# An antibody Fv against the TrpR-like protein YerC/YecD

The starting design is an antibody Fv that sits across a short loop and the nearby helices of YerC/YecD, a TrpR-like protein from Bacillota. All structures and binding outcomes here are computed, not measured.

Target: MQIDKLRGKSLDQLFDAILTLKDREECYRFFDDLCTMGEVQSLSQRLEVARMLMAGQTYHQIEEDTGASTATISRVKRCINFGADGYKMTIDRLEENK

Starting design: VH: QVQLQESGPGLVKPSETLSLTCTVSGFDIKAYGVHWVRQAPGKGLEWLGVIGGKGKADYNTPFTSRLTISVDTSKNQFSLKLSSVTAADTAVYYCARIGTLGIAHWGQGTLVTVSS VL: EIVLTQSPDFQSVTPKEKVTITCRASQSIGLGLHWYQQKPDQSPKLLIKHANELQSGIPSRFSGSGSGTDFTLTINSLEAEDAATYYCQQEADDILTFGQGTKLEIK

Co-folded model of the target and the binder:
Amino acid sequence: MQIDKLRGKSLDQLFDAILTLKDREECYRFFDDLCTMGEVQSLSQRLEVARMLMAGQTYHQIEEDTGASTATISRVKRCINFGADGYKMTIDRLEENK
Amino acid sequence: QVQLQESGPGLVKPSETLSLTCTVSGFDIKAYGVHWVRQAPGKGLEWLGVIGGKGKADYNTPFTSRLTISVDTSKNQFSLKLSSVTAADTAVYYCARIGTLGIAHWGQGTLVTVSS
Amino acid sequence: EIVLTQSPDFQSVTPKEKVTITCRASQSIGLGLHWYQQKPDQSPKLLIKHANELQSGIPSRFSGSGSGTDFTLTINSLEAEDAATYYCQQEADDILTFGQGTKLEIK
């Protein structure tokens, strides 16, 4: 994984902090403090792009619905096919909980 | 249950337009892409195109001038129109939906024969 | 266009044997490859998605492996009901393509 270059106590602490969040409202509070509004929106957009790609939506439909650029959509597609399976793993879990 | 079913005339004359309908149920048609795939008798699978849930379609290159895929959300229906058909367009036509990757849901298929 | 080439085109096999079918892509597609089974007069059935993930309801004797350009479908102990045509399909491009198919028959 490319993120292995950044492994260390600080990044581990961030993920440990995220793992303490008990429900959706605690996520809203933590990310409101942690991120800018733009950063939260960008993270949310990339996840929705991944969900739509895995649902077989076209690039044009994804652009219209999410506002993501073609470059963003292509990068997310590459992560699904060549990456660490983080999108696939989490999206599969979200679909199972429905 | 996710269901897709193709319908349309089984016989089409050369040079005319092949027109098919795919009626769907068991899922939100705005949330998934619907694919059209055909298979000539004794041959392999050929992807024709895909339409997104709000009507944005992409087509396989050989078909860009002859093929139109559309959706009517009020009727839960997808449509395929292929103009200027020849005997080479004789095939079983499938509509199909992606699962969470891969085409997990297929219609039963409908045979269309192009003959004079 | 991404071309998928399957091998072999046809194979006659004995029950309980291990069978392998290969699919080669004309360019790297990462894990963006799926496998389908089609029996005569039936619709295709998704077996393996994303190169190696078994689809729900598919017997565990089926497995997939590979990444990039070279992929393999394996049937570890062939059953008589596995006589069918098998297709690979790529989902790495916005134009989807299928391999030409591999027909398995039971001796």

HC and LC mark the binder's heavy and light chains, each numbered sequentially rather than by an antibody scheme. The heavy chain covers target Met54 through Asp65, hydrogen bonding through its backbone and pairing lysines with target Glu64 and Asp65. The light chain meets the stretch from target Lys77 to Asp92. Each step alters the incumbent, the best design so far.

## The heavy chain around target Ala55

What does HC Gly99Val do, where the glycine only grazes target Met54 and Ala55?

Prediction: Binding is much stronger, and this variant becomes the incumbent. The valine rests against target Glu95, which gains a hydrogen bond from HC Tyr32. HC His35 bonds to the backbone of target Gly56, and HC Thr100 meets target Met54. Replacing a flexible glycine may steady the whole loop.

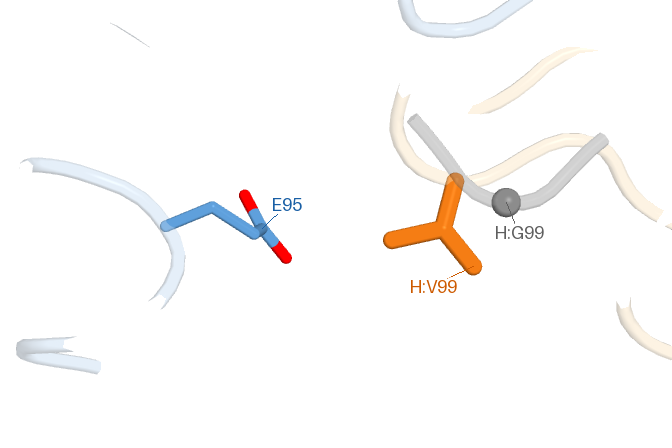
HC Gly99Val beside target Glu95, with the old residue gray, the new orange and the target blue. These views use one predicted model apiece and draw its polar contacts as dashes; the discussion ignores those that don't recur across predictions.

HC Tyr32 touches target Ala55 and bonds to Glu95, while HC Gly33 pairs backbone to backbone with that alanine. What follows from HC Tyr32Arg/Gly33Val?

Prediction: Binding is much weaker, and no reliable pose emerges. Losing the ring or crowding the backbone pairing could be responsible.

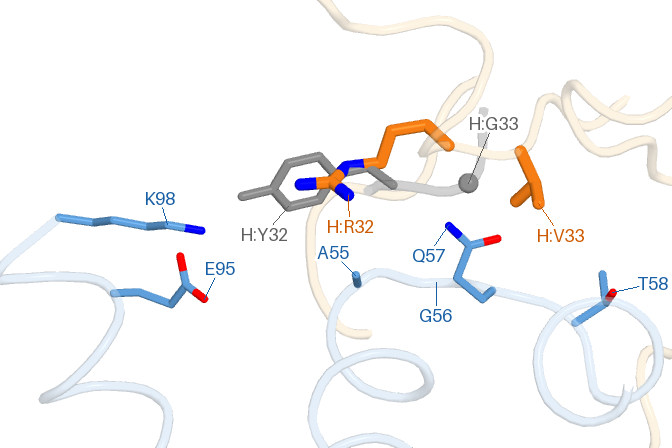
HC Tyr32Arg/Gly33Val with target Ala55 through Thr58, Glu95 and Lys98.

How does HC Tyr32Lys/Gly55Tyr fare, replacing the same tyrosine and a glycine that brushes target Gln61?

Prediction: The variant binds far more weakly and cannot be placed with confidence. The missing tyrosine is again a suspect, though the glycine may be needed for its loop's turn.

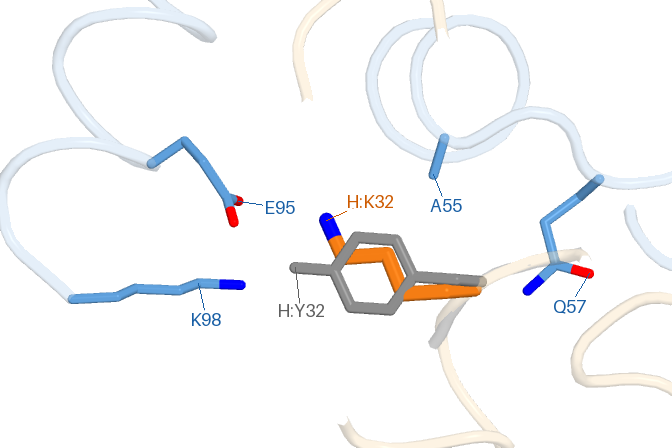
HC Tyr32Lys overlaid on the incumbent's pose, near target Ala55, Gln57, Glu95 and Lys98.

## CDR-H2 and neighbouring loops

HC Lys54 lies along target Gln61 and forms a salt bridge with Asp65, as LC Glu53 does with target Lys88. What happens with HC Lys54Ser/LC Glu53Lys?

Prediction: Binding is weaker. The serine hydrogen bonds to target Gln61 and the new lysine touches target Lys88, but both original salt bridges disappear, along with hydrogen bonds from HC Gly33 and HC Asp58. A new bridge between LC Asp94 and target Lys77 apparently cannot compensate.

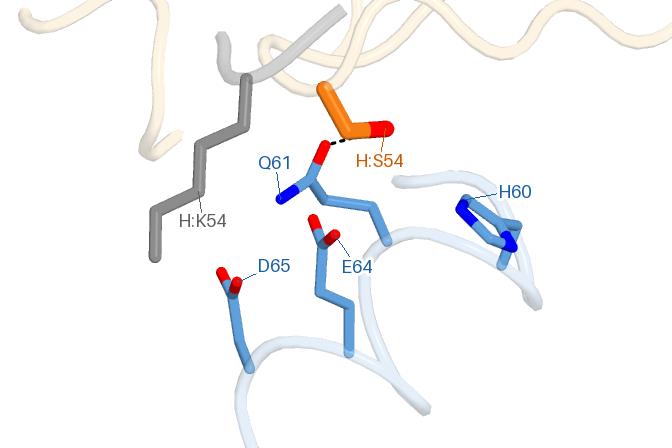
HC Lys54Ser with target His60, Gln61, Glu64 and Asp65.

What about HC Gly33Leu/Gly52Leu, where the first glycine bonds to target Ala55 and the second skims target Gln57, Thr58 and Gln61?

Prediction: Much weaker binding results, without a dependable pose. There may be too little room for leucine at one or both sites.

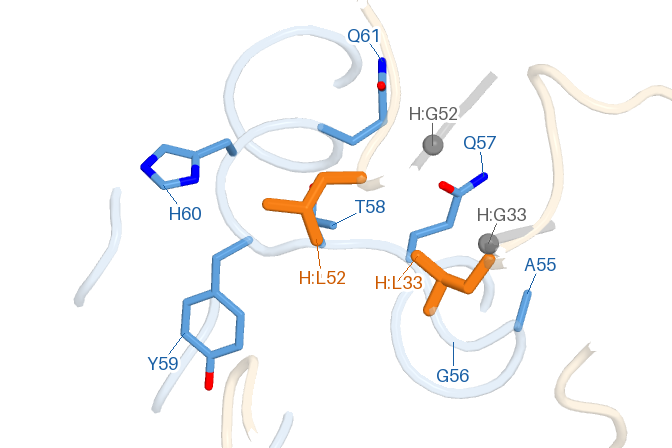
HC Gly33Leu/Gly52Leu overlaid on the incumbent's pose, with target Ala55 through Gln61.

HC Ile98 lies against target Ala55 and Gly56, and HC Tyr32 contacts target Ala55 and Glu95. How does HC Tyr32Leu/Ile98Leu compare?

Prediction: Binding weakens sharply, and the placement is uncertain. Leucine is hydrophobic but offers neither tyrosine's ring and hydroxyl nor isoleucine's branching, so shape may matter here.

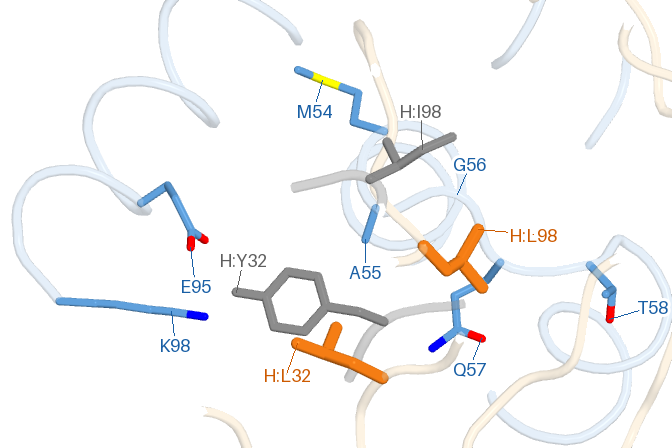
HC Tyr32Leu/Ile98Leu overlaid on the incumbent's pose, with target Met54 through Thr58 and Glu95.

What does HC Lys56Asp do to a position resting on target His60 and Gln61?

Prediction: It makes binding much weaker. The aspartate hydrogen bonds to target His60, while HC Asp58 loses its own bond to that histidine. A negative charge near target Glu64 and HC Asp58 is probably unfavorable.

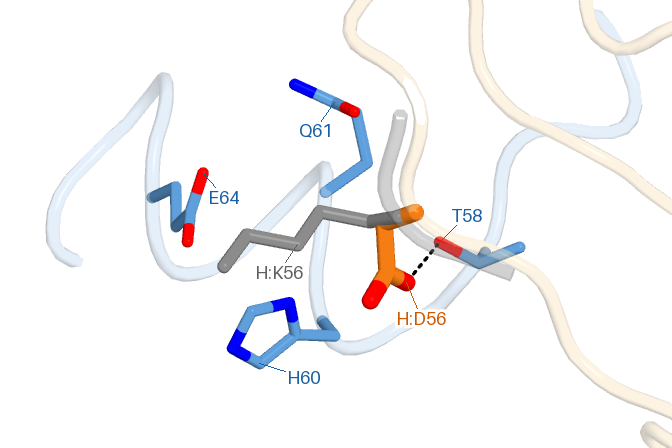
HC Lys56Asp with target Thr58, His60, Gln61 and Glu64.

## The light-chain edge and the target's central loop

LC Glu53 pairs with target Lys88 but sits near the like-charged Asp92, and LC Ala92 lightly contacts target Lys77 and Asn81. What comes of LC Glu53Arg/Ala92Pro?

Prediction: The pair weakens binding. Arginine bridges to target Asp92 but brings positive charge beside Lys88. The proline's backbone bonds to target Lys77, and LC His50 loses its bond to target Asp85. As with the earlier lysine, the charge reversal may cost more than it gains, though neither was tested alone.

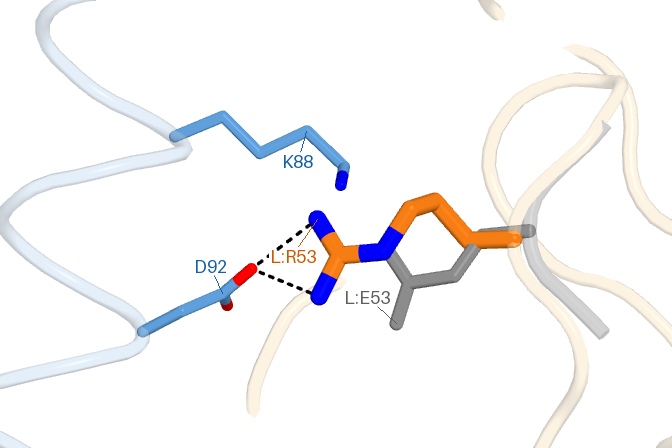
LC Glu53Arg with target Lys88 and Asp92.

HC Asp58 touches target Thr58 and bonds to His60, while LC Gly30 just reaches target Asn81 and Phe82. What is the effect of HC Asp58Gln/LC Gly30Thr?

Prediction: Binding is far weaker. With no trustworthy pose, contacts cannot show which substitution is responsible.

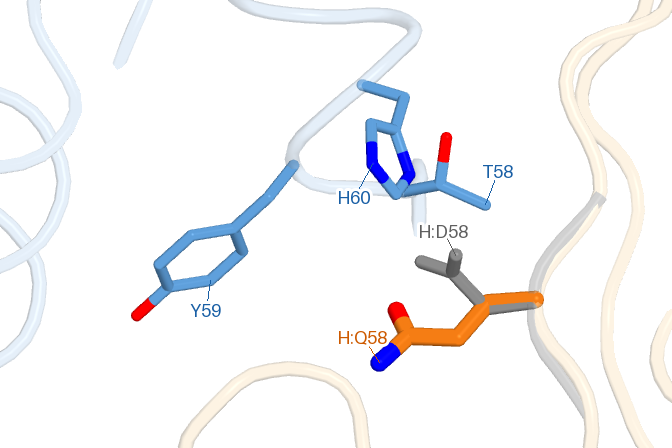
HC Asp58Gln overlaid on the incumbent's pose, with target Thr58, Tyr59 and His60.

And HC Lys30His/Ile98Tyr, where the lysine's backbone bonds to target Gln57 and the isoleucine covers target Ala55 and Gly56?

Prediction: This variant binds much more weakly, and its pose is unresolved. Tyrosine may be too bulky for the isoleucine's space, but the histidine could contribute.

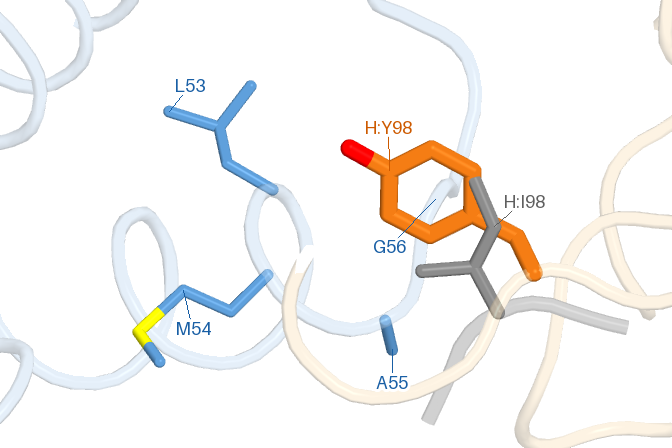
HC Ile98Tyr with target Leu53 through Gly56.

LC Leu31 shares a backbone hydrogen bond with target Asn81, which LC Gly32 hardly contacts. What does LC Leu31Lys/Gly32Met change?

Prediction: Binding is stronger, and both substitutions join the incumbent. Methionine settles against target Ile80 and Asn81, and the backbone of LC Ala92 bonds to that asparagine. The lysine makes little contact. The new packing plausibly outweighs what is lost: HC Leu101's contact with target Ile80, and LC His50's bonds to target Ile80 and Asp85.

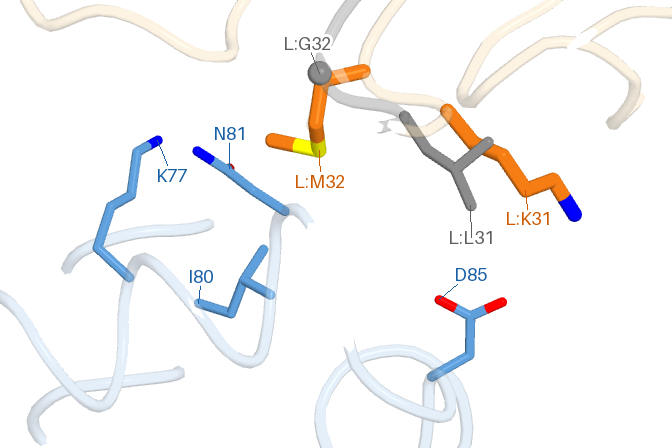
LC Leu31Lys/Gly32Met with target Lys77, Ile80, Asn81 and Asp85.

## The CDR3 loops and the flanking helices

HC Lys56 now rests on target His60, while HC Thr100 touches target Met54 and Glu95 and bonds to Asp92. How does HC Lys56Tyr/Thr100Leu fare?

Prediction: Stronger binding makes this the incumbent. Tyrosine spreads across target His60, Gln61 and Glu64, and leucine keeps the threonine's packing partners. HC Tyr32 loses its bond to target Glu95, HC Val99 its packing there, and HC Gly33 its bond to target Ala55. Broader nonpolar contact from either substitution may repay those losses.

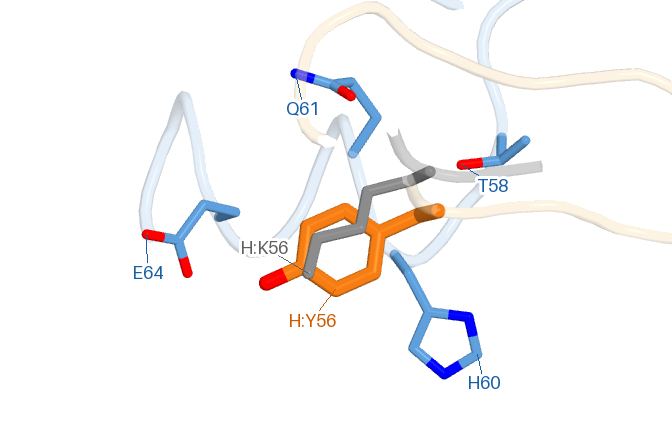
HC Lys56Tyr with target Thr58, His60, Gln61 and Glu64.

What happens with HC Ile98Val/LC Glu91Ser, given that the isoleucine meets target Ala55 and Gly56 and the glutamate's backbone bonds to target Lys77?

Prediction: Binding becomes much weaker, although those contacts survive. HC Leu100 exchanges its packing against target Met54 for a backbone hydrogen bond. The contacts do not explain so large a drop.

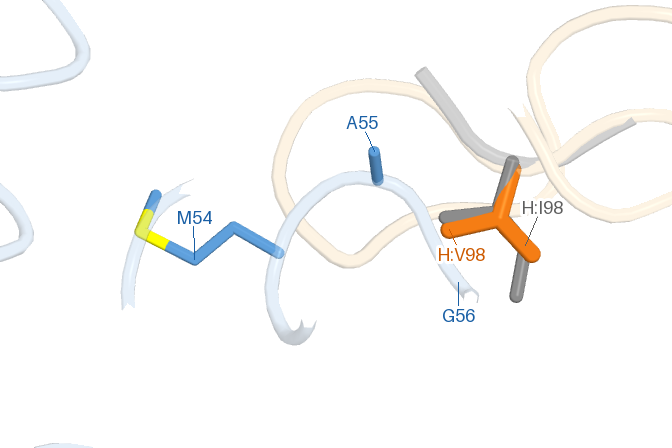
HC Ile98Val with target Met54, Ala55 and Gly56.

HC Val99 now only brushes target Met54 and Ala55. What does HC Val99Tyr do?

Prediction: Binding is essentially unchanged, so valine stays. Tyrosine hydrogen bonds to target Glu95, and HC Leu100 gains a backbone bond to target Met54. Having a side chain here may matter more than its particular contacts.

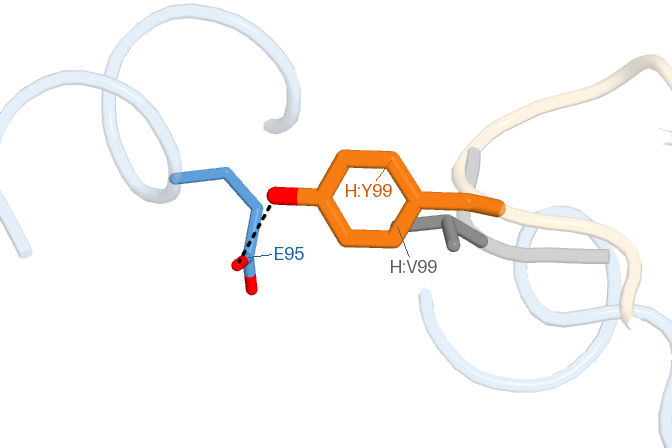
HC Val99Tyr with target Glu95.

What about LC Glu91Ala alone, at the residue whose backbone bonds to target Lys77?

Prediction: Far weaker binding follows, with no convincing pose. Alanine could make the same backbone bond, so the glutamate side chain seems to have a role the contacts do not reveal. That would also fit the serine variant.

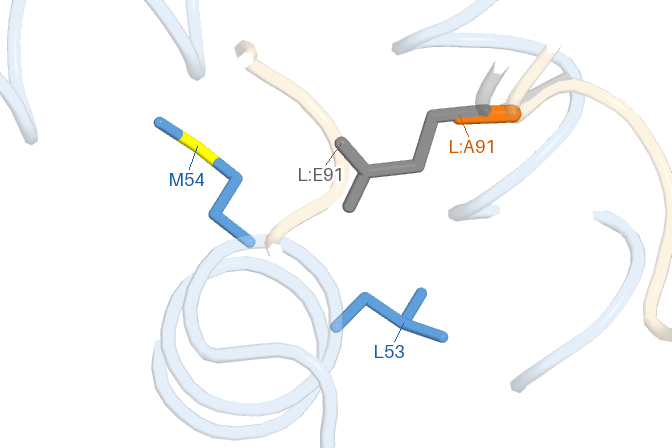
LC Glu91Ala with target Leu53 and Met54.

HC Gly52 skims target Gln57, Thr58 and Gln61, and LC Met32 lies against target Ile80 and Asn81. How does HC Gly52Ser/LC Met32Gln compare?

Prediction: Binding stays about level, and the incumbent remains. Serine hydrogen bonds to target Gln61 and glutamine to target Asn81. HC Lys54 gains a salt bridge with target Glu64, and LC His50 regains its bond to target Asp85. These gains may be offset by lost packing at target Ile80 and Thr58 and the loss of HC Lys54's backbone bond to target Gln61.

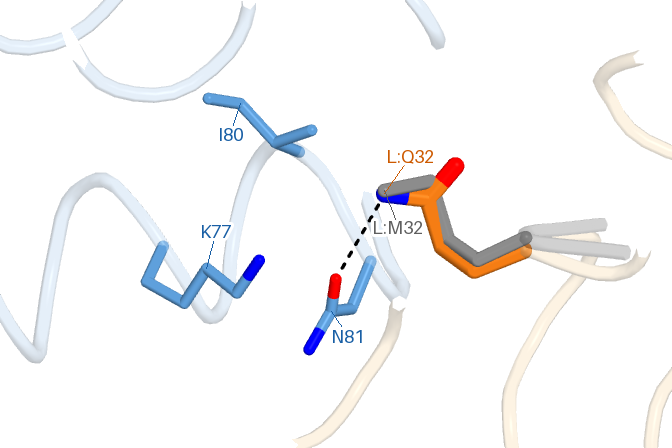
LC Met32Gln with target Lys77, Ile80 and Asn81.

## The whole interface

The best design carries HC Lys56Tyr/Gly99Val/Thr100Leu and LC Leu31Lys/Gly32Met, and its predicted binding is much stronger than the starting design's.

Final design: VH: QVQLQESGPGLVKPSETLSLTCTVSGFDIKAYGVHWVRQAPGKGLEWLGVIGGKGYADYNTPFTSRLTISVDTSKNQFSLKLSSVTAADTAVYYCARIVLLGIAHWGQGTLVTVSS VL: EIVLTQSPDFQSVTPKEKVTITCRASQSIGKMLHWYQQKPDQSPKLLIKHANELQSGIPSRFSGSGSGTDFTLTINSLEAEDAATYYCQQEADDILTFGQGTKLEIK

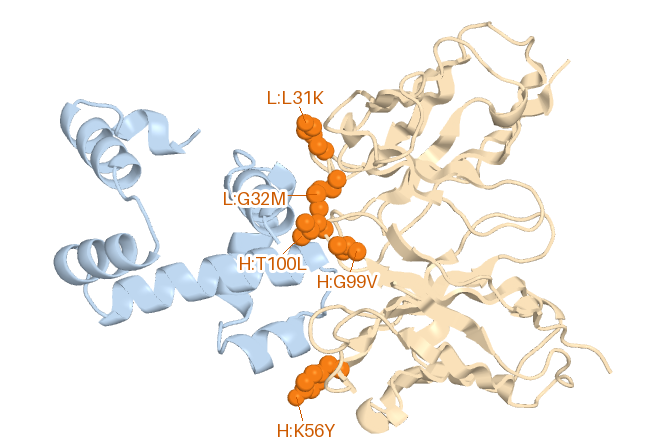
The final complex, with the target pale blue, the binder pale orange and side chains that differ from the start as orange spheres.

The predictions favor a close-fitting, largely hydrophobic center over target Met54 to Gly56, built from HC Tyr32, Ile98, Leu100 and Leu101. They prefer valine or tyrosine to glycine at HC 99, the only position where a gain was isolated. On the flanks they favor an aromatic ring at HC 56 and a long side chain, such as methionine or glutamine, at LC 32. They also favor keeping LC Glu91, a positive HC Lys54 facing target Asp65, and a negative LC Glu53 facing target Lys88.

The clearest predicted penalties are for aspartate at HC 56 and alanine at LC 91. Paired substitutions also argue, less directly, against replacing HC Tyr32, Ile98 or Asp58, enlarging HC Gly33, or reversing the charge at LC 53.